# Side-chain replacements in a minibinder against a mycobacterial PE domain-containing protein

Target, a PE domain-containing protein from Mycobacterium: MGQDDRSLVDLTRQMGGWLSANPTQLHLNDALVTTFLGEVDAAQAMLASQLNGADGLHTWLASASVGTFESAVATRDHLQDDIREFITAVHQFHKYLNAVHAATDAARKNIQALDTPGG

Starting binder, 69 residues: MSEEEERRRLERVLPWFERLKRILRSSMSKIEELIKQLFGDEAVEPFREKAKDVKEPLEIIIDFLERHI

Structure prediction before any mutation:
Amino acid sequence: MGQDDRSLVDLTRQMGGWLSANPTQLHLNDALVTTFLGEVDAAQAMLASQLNGADGLHTWLASASVGTFESAVATRDHLQDDIREFITAVHQFHKYLNAVHAATDAARKNIQALDTPGG
Amino acid sequence: MSEEEERRRLERVLPWFERLKRILRSSMSKIEELIKQLFGDEAVEPFREKAKDVKEPLEIIIDFLERHI
Repeated sequence: MGQDDRSLVDLTRQMGGWLSANPTQLHLNDALVTTFLGEVDAAQAMLASQLNGADGLHTWLASASVGTFESAVATRDHLQDDIREFITAVHQFHKYLNAVHAATDAARKNIQALDTPGG
Repeated sequence: MSEEEERRRLERVLPWFERLKRILRSSMSKIEELIKQLFGDEAVEPFREKAKDVKEPLEIIIDFLERHI
């Protein structure tokens, strides 16, 4: 288990705590939970779609000939590093959004199972 | 590839990142509002902090491209 896995477990626990503290609100707002999870899914899909573009640019910069000018090489290397950092950040945010989605969905189902009226 | 050709490629990339920034900002604002409504104000800041991890590198890229194009 790496540091990223421990951080995701902590975030999931934190989100679960917030949901458990507001069980009546969560039950009364099932449509809002559905909308929230939809927006989380939409954000994840959007970021996944853009990663292909960012990966392509990162690869292009590594193979592009920029001539022999030292400032041009330093500029390319700087931009490539920035893009790599962005790609890494998107992957970590995707993991975070997965944890939020799972924790929220689980908490909703648990509360609904306990609070479901008899018809 | 010449410096002029590389510069032209970089100029086409800037609009792409600017659009991504706008889409990301819109998406995060929607999620923040829903977090506020569902979980309360205290839950918004952890999400904002996590979203900065994506927003800040993107802004750095855009600023860099604007200065070197």

The site is a long, mostly helical surface. The binder's first helix runs past target W60, L57, Q50 and M46 to L32 and F36. Its second returns along target F93, F86, L79 and T75. Charged target residues, including E39 and D82, lie among these largely hydrophobic side chains.

Every structure and binding outcome here is computed rather than measured. Each round modifies the incumbent, the best design so far, and is compared with it.

## Round 1: L20->S and L24->A

This variant's predicted grip on the target is looser than before. Binder L20 packs against target Q50 and F86, whereas serine only hydrogen-bonds to Q50. Alanine at 24 gives up a light touch on target M46 and L47. Shrinking both leucines together may leave the middle of the interface underfilled. The starting design remains the incumbent.

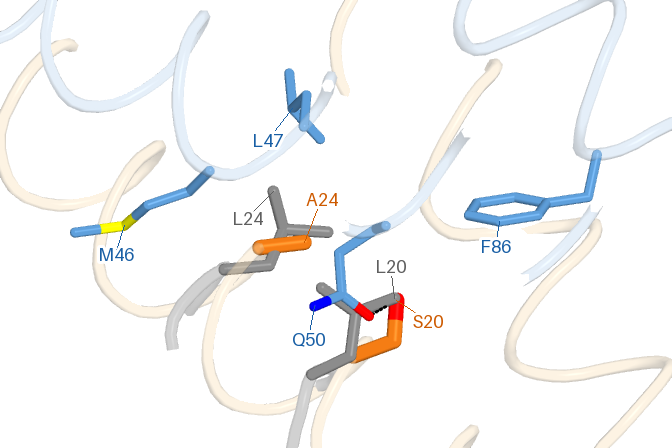
L20->S and L24->A near target M46, L47, Q50 and F86, with old side chains gray, new ones orange and target residues blue. These views use one predicted model apiece and draw its polar contacts as dashes; the text counts only contacts that most of the models share.

## Round 2: R9->W, L10->Y, L34->M and K50->F

With these replacements, the binder's modeled hold loosens sharply. Binder W9 adds target L57 to its W60 contact, Y10 trades target W60 for L79, and F50 adds target Q3 and L11. However, binder M34, K30 and I31 all lose target E39. The larger aromatics may unsettle the fit elsewhere, and none of the four is kept.

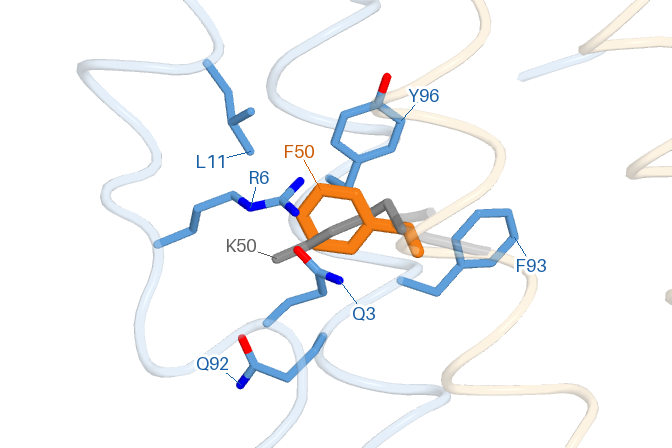
K50->F among target Q3, L11, F93 and Y96.

## Round 3: E3->K and I60->K

Predicted affinity decreases relative to the incumbent. Binder position 3 has no steady contact with either side chain. At binder 60, packing on target D82 gives way to salt bridges with D82 and E85. That looks favorable, so the contacts do not explain the loss, although exposed salt bridges often gain little in competition with water. Both replacements are dropped.

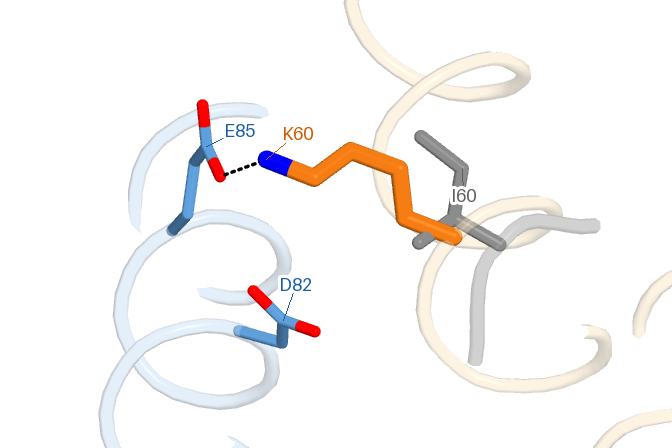
I60->K beside target D82 and E85.

## Round 4: L10->V and F64->I

The computed binding verdict for this pair is a decline. Binder V10 only grazes target W60, where leucine packs against it. The ring of binder F64 spans target T75, H78 and L79, but isoleucine reaches only L79. Both shorter, beta-branched side chains cover less surface, a plausible reason the incumbent stays ahead.

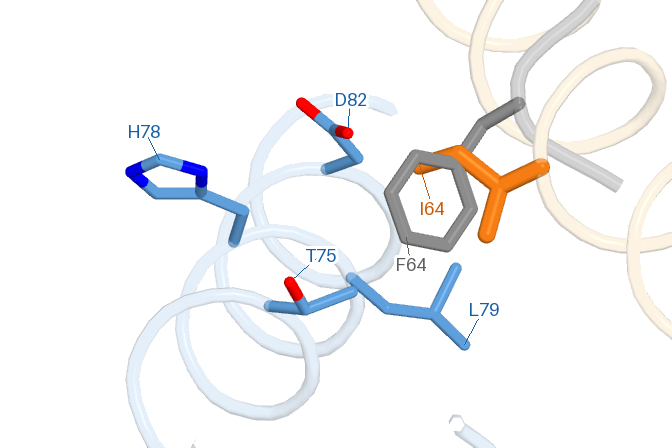
F64->I near target T75, H78 and L79.

## Round 5: R9->E, F17->L, I23->A and L34->R

In silico, these replacements should lower affinity. Binder E9 and A23 still meet target W60 and M46, respectively, but L17 loses target L57. Binder R34 forms a salt bridge with target E39 and keeps L32 and F36, while losing T35. The charge pair may not repay the missing packing, and the set is discarded.

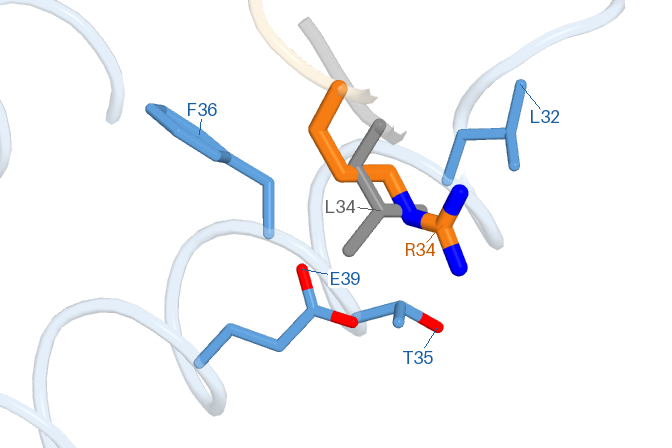
L34->R among target L32, T35, F36 and E39.

## Round 6: L20->I, K50->Y, P57->Y and F64->I

Judged against the incumbent, this set confers diminished predicted binding. Binder Y50 adds target L11 and Q92, and Y57 adds target E85. Meanwhile binder I20 loses target F86, and I64 again loses target T75 and H78. The new peripheral contacts seem not to make up for those given away, so nothing carries forward.

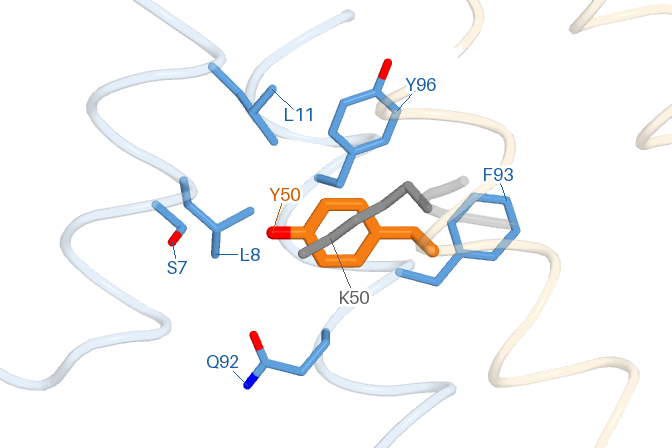
K50->Y among target L11, Q92, F93 and Y96.

## Round 7: I31->R and A51->Y

This variant's predicted grip is far looser than before. No reliable bound arrangement emerges, so only the old contacts offer clues. Binder I31 sits against target F36, E39 and V40, and A51 against target F93. A charge in the first spot or a large ring in the second could disrupt close packing. The incumbent stands.

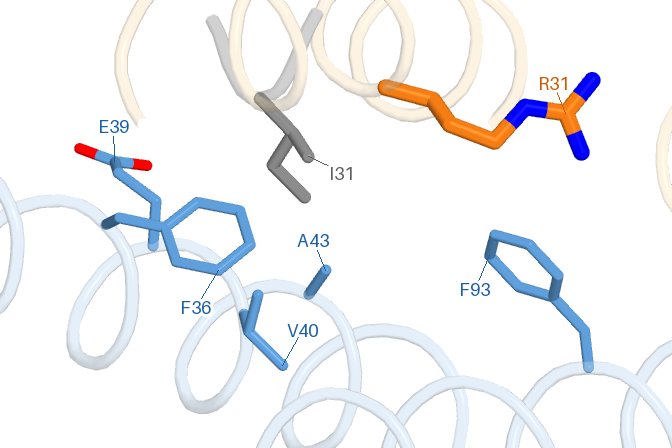
I31->R, laid onto the earlier design's pose, near target F36, E39 and V40.

## Round 8: R9->V, L20->M, L34->E and K50->E

With these four, the computed hold loosens greatly. Binder V9, M20 and E50 keep their predecessors' partners. Binder E34, however, loses target L32 and T35 and puts a negative charge beside target E39. Repulsion and lost hydrophobic cover make it the likeliest cause, though it is not tested alone. All four are set aside.

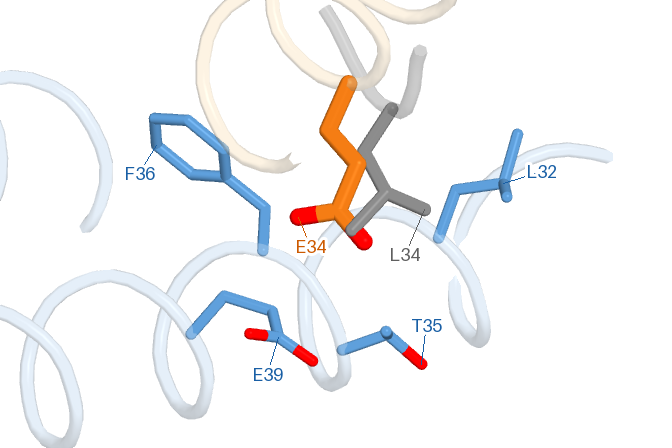
L34->E among target L32, T35, F36 and E39.

## Round 9: M1->Q, L34->H, I60->K and F64->S

Against the incumbent, modeled affinity falls. Binder position 1 stays clear of the target, and K60 forms a salt bridge with target E85. Binder H34 retains only target L32 and F36, while S64 merely brushes target L79 and D82. Thinner packing at both ends of the interface probably outweighs the bridge. The incumbent is unchanged.

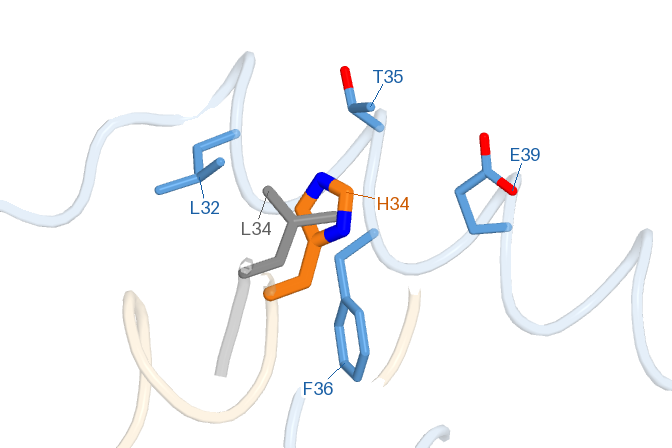
L34->H near target L32, T35, F36 and E39.

## Round 10: M1->L, Q37->F, F47->I and P57->Y

The predicted verdict is much worse binding. The model cannot place this variant confidently, leaving the cause unresolved. In the incumbent, binder M1 has no steady partner and Q37 skims target Q25 and L32, while binder F47 and P57 rest on target F93 and F86, respectively. Disturbing those aromatic contacts is one possibility. None is retained.

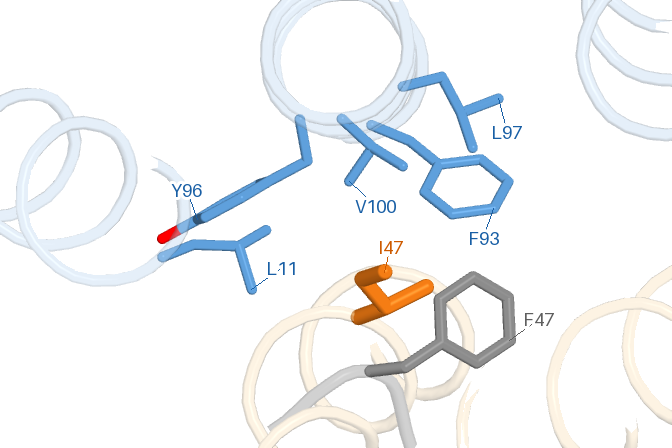
F47->I near target L11, F93, Y96 and L97.

## Round 11: E6->W, R9->V, W16->I and F64->D

In silico, this combination should leave affinity about the same. Binder W6 leaves target W60 and spreads across L61, V66, T75 and R76, while V9 stays on W60. Binder I16 loses the tryptophan's contacts with target Q50, G53 and A54, and D64 replaces ring packing with a like charge near target D82. Gains at 6 may offset these losses, but a tie leaves the incumbent in place.

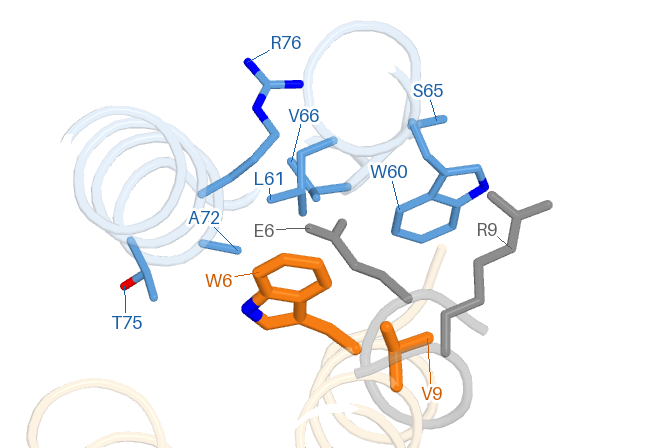
E6->W and R9->V near target W60, L61, V66, T75 and R76.

## Round 12: L24->M, A51->V, V54->I and I61->M

Compared with the incumbent, this set confers essentially no change in predicted binding. Binder M24 grazes target M46, V51 stays on target F93, and M61 keeps target D82, I83 and F86. Binder I54 loses target F86 but retains A89, V90 and F93. These modest hydrophobic exchanges appear tolerated together, though they are not adopted.

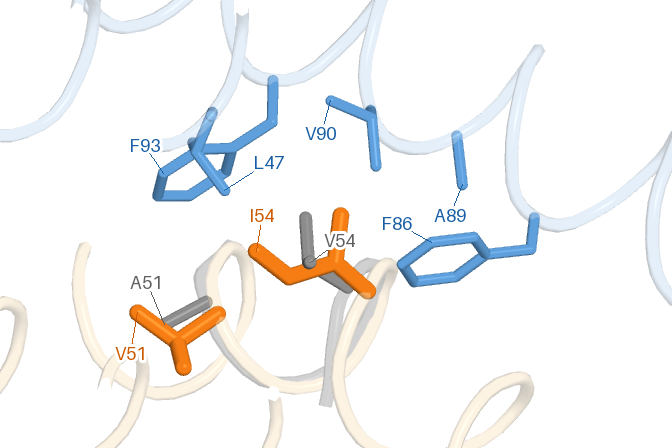
V54->I and A51->V near target F86, A89, V90 and F93.

## Round 13: L20->W and M28->Y

This variant's modeled grip is much looser than before. Binder W20 adds target L47 and V90 and a hydrogen bond to Q50, while Y28 stays on target F93. Binder A51, however, loses F93. The contacts alone do not explain so large a drop. Tryptophan may crowd the center, or tyrosine's hydroxyl may be poorly accommodated. The pair is rejected.

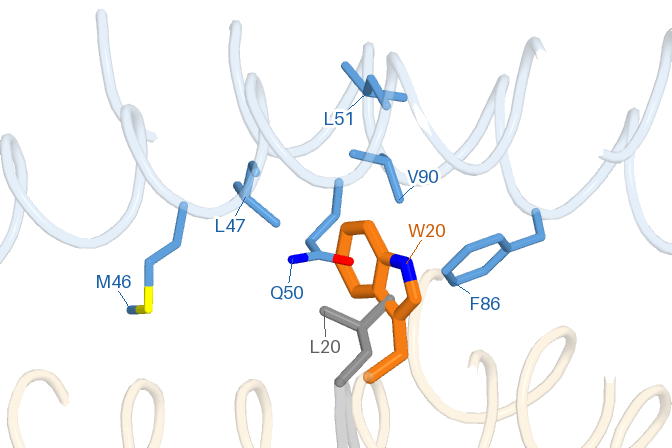
L20->W among target L47, Q50, F86 and V90.

## Round 14: F64->Y and H68->Y

With these two tyrosines, the predicted hold loosens. Binder Y64 hydrogen-bonds to target T75 and keeps H78 but loses L79. Binder Y68 packs on target T75 much as histidine does. The hydroxyl at 64 may draw the ring off its hydrophobic partner for little return. The starting design is still the incumbent.

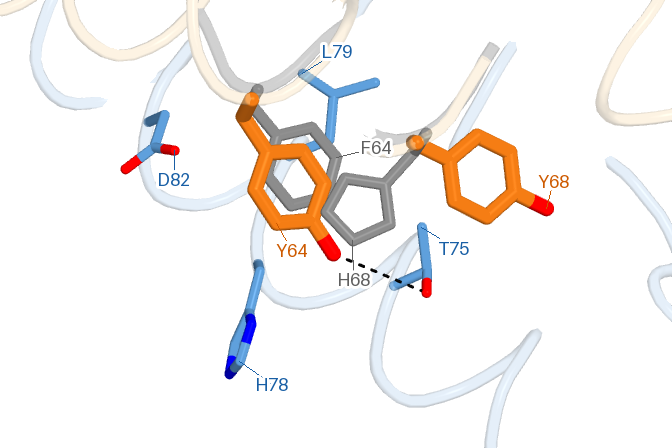
F64->Y and H68->Y near target T75, H78 and L79.

## Round 15: M28->F and A51->S

Computed affinity increases over the incumbent's. Both binder positions contact target F93 before and after. Elsewhere binder F17 gains target I83, while binder E6 and L10 leave target W60 and binder I31 leaves target F36. A rigid phenylalanine may fit F93 better than flexible methionine, with serine small enough to leave room, but their effects cannot be separated. Both carry forward into the new incumbent.

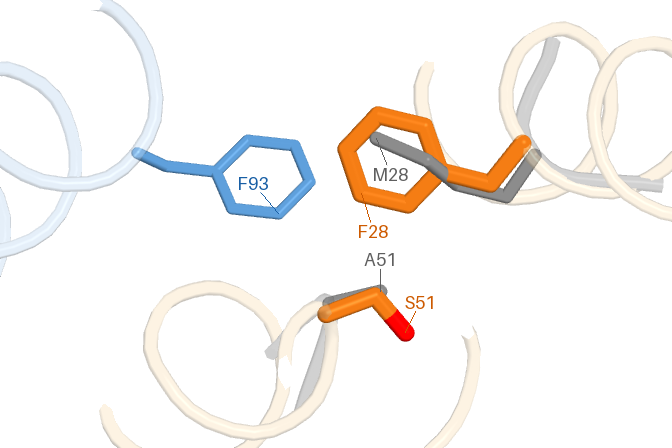
M28->F and A51->S beside target F93.

## Round 16: E6->W, L20->S, I35->A and P46->D

The modeled verdict is improved binding. Binder E6, now resting on target V66, becomes a tryptophan spanning target L61, A64, A72, T75 and R76. Binder P46 hardly meets the target, whereas aspartate hydrogen-bonds to target Y96 and the backbone of L8. Binder A35 keeps only a light touch on target F36.

Binder S20 again gives up target F86 and hydrogen-bonds to Q50, but unlike in round 1, binder L24 remains and now packs on Q50. The new contacts at 6 and 46 plausibly drive the gain, though neither is isolated. All four join the incumbent.

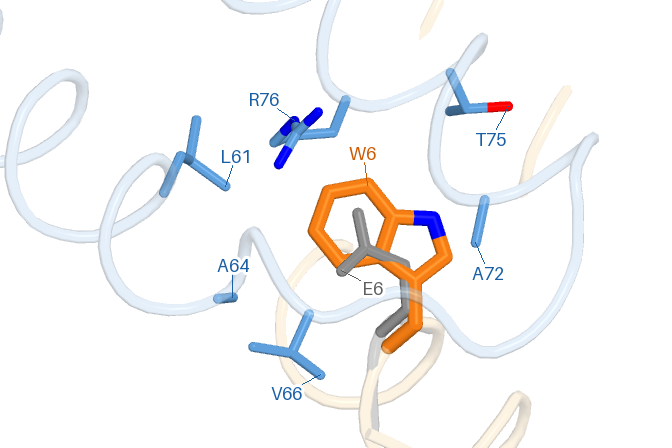
E6->W among target L61, A64, V66, A72, T75 and R76.

## Round 17: Q37->M and I60->K

In silico, this pair should barely alter affinity. Binder M37 packs on target L32 just as glutamine does. Binder K60 trades a glancing contact with target D82 for a salt bridge with E85, which once again comes with no predicted benefit. The incumbent is kept.

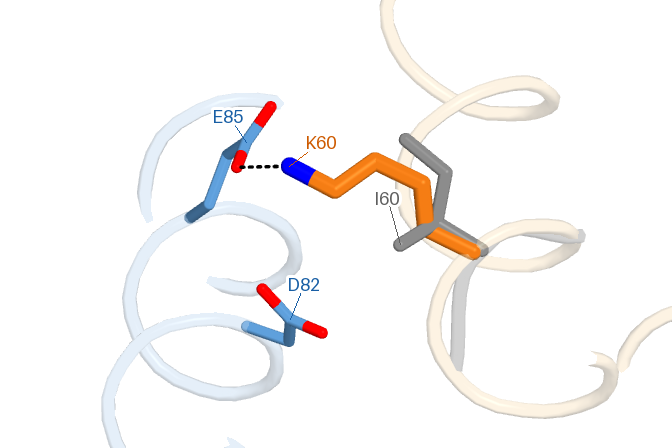
I60->K near target D82 and E85.

## The final design

The best design overall comes from round 16 and carries E6->W, L20->S, M28->F, I35->A, P46->D and A51->S. It is predicted to bind better than the start, with a confidently modeled interface.

Final binder: MSEEEWRRRLERVLPWFERSKRILRSSFSKIEELAKQLFGDEAVEDFREKSKDVKEPLEIIIDFLERHI

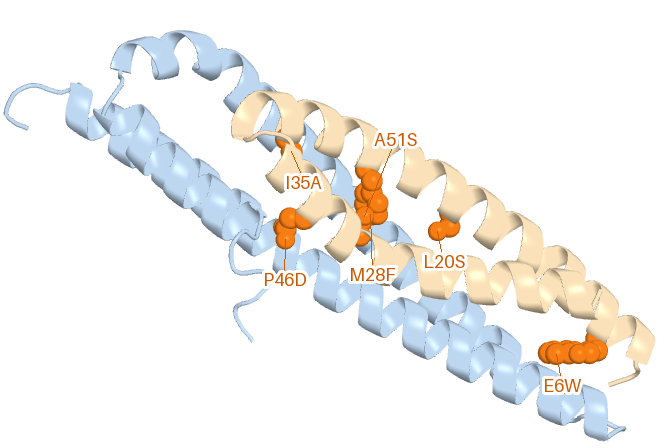
The final complex, with the target pale blue, the binder pale orange and side chains that differ from the start as orange spheres.

## What this target wants from a binder

The predictions favor continuous, well-fitted hydrophobic packing, although grouped replacements make each position's preference an inference. At one end, they favor tryptophan at binder 6, against target L61, A72 and R76, and phenylalanine at binder 64, across target T75, H78 and L79. In the middle, binder W16 and F17 cover target L57, while binder L58 and I61 cover target F86.

Around target F93, the models favor phenylalanine at binder 28 and 47, a small residue at 51 and an aliphatic one at 54. Binder I31, L34, L38 and F39 provide hydrophobic cover for the patch around target L32, F36 and V40, and every variant replacing L34 is predicted to bind worse. Polar side chains fit where they find specific partners: binder S20 with target Q50, when binder L24 is retained, and binder D46 with target L8 and Y96.

The predictions argue against charge at binder 31 or 34, especially an acid beside target E39, and against bulky rings at binder 20 or 51. They also give no reason to add lysine at binder 60. An extra contact or salt bridge is no guarantee of tighter predicted binding, particularly when it costs existing packing.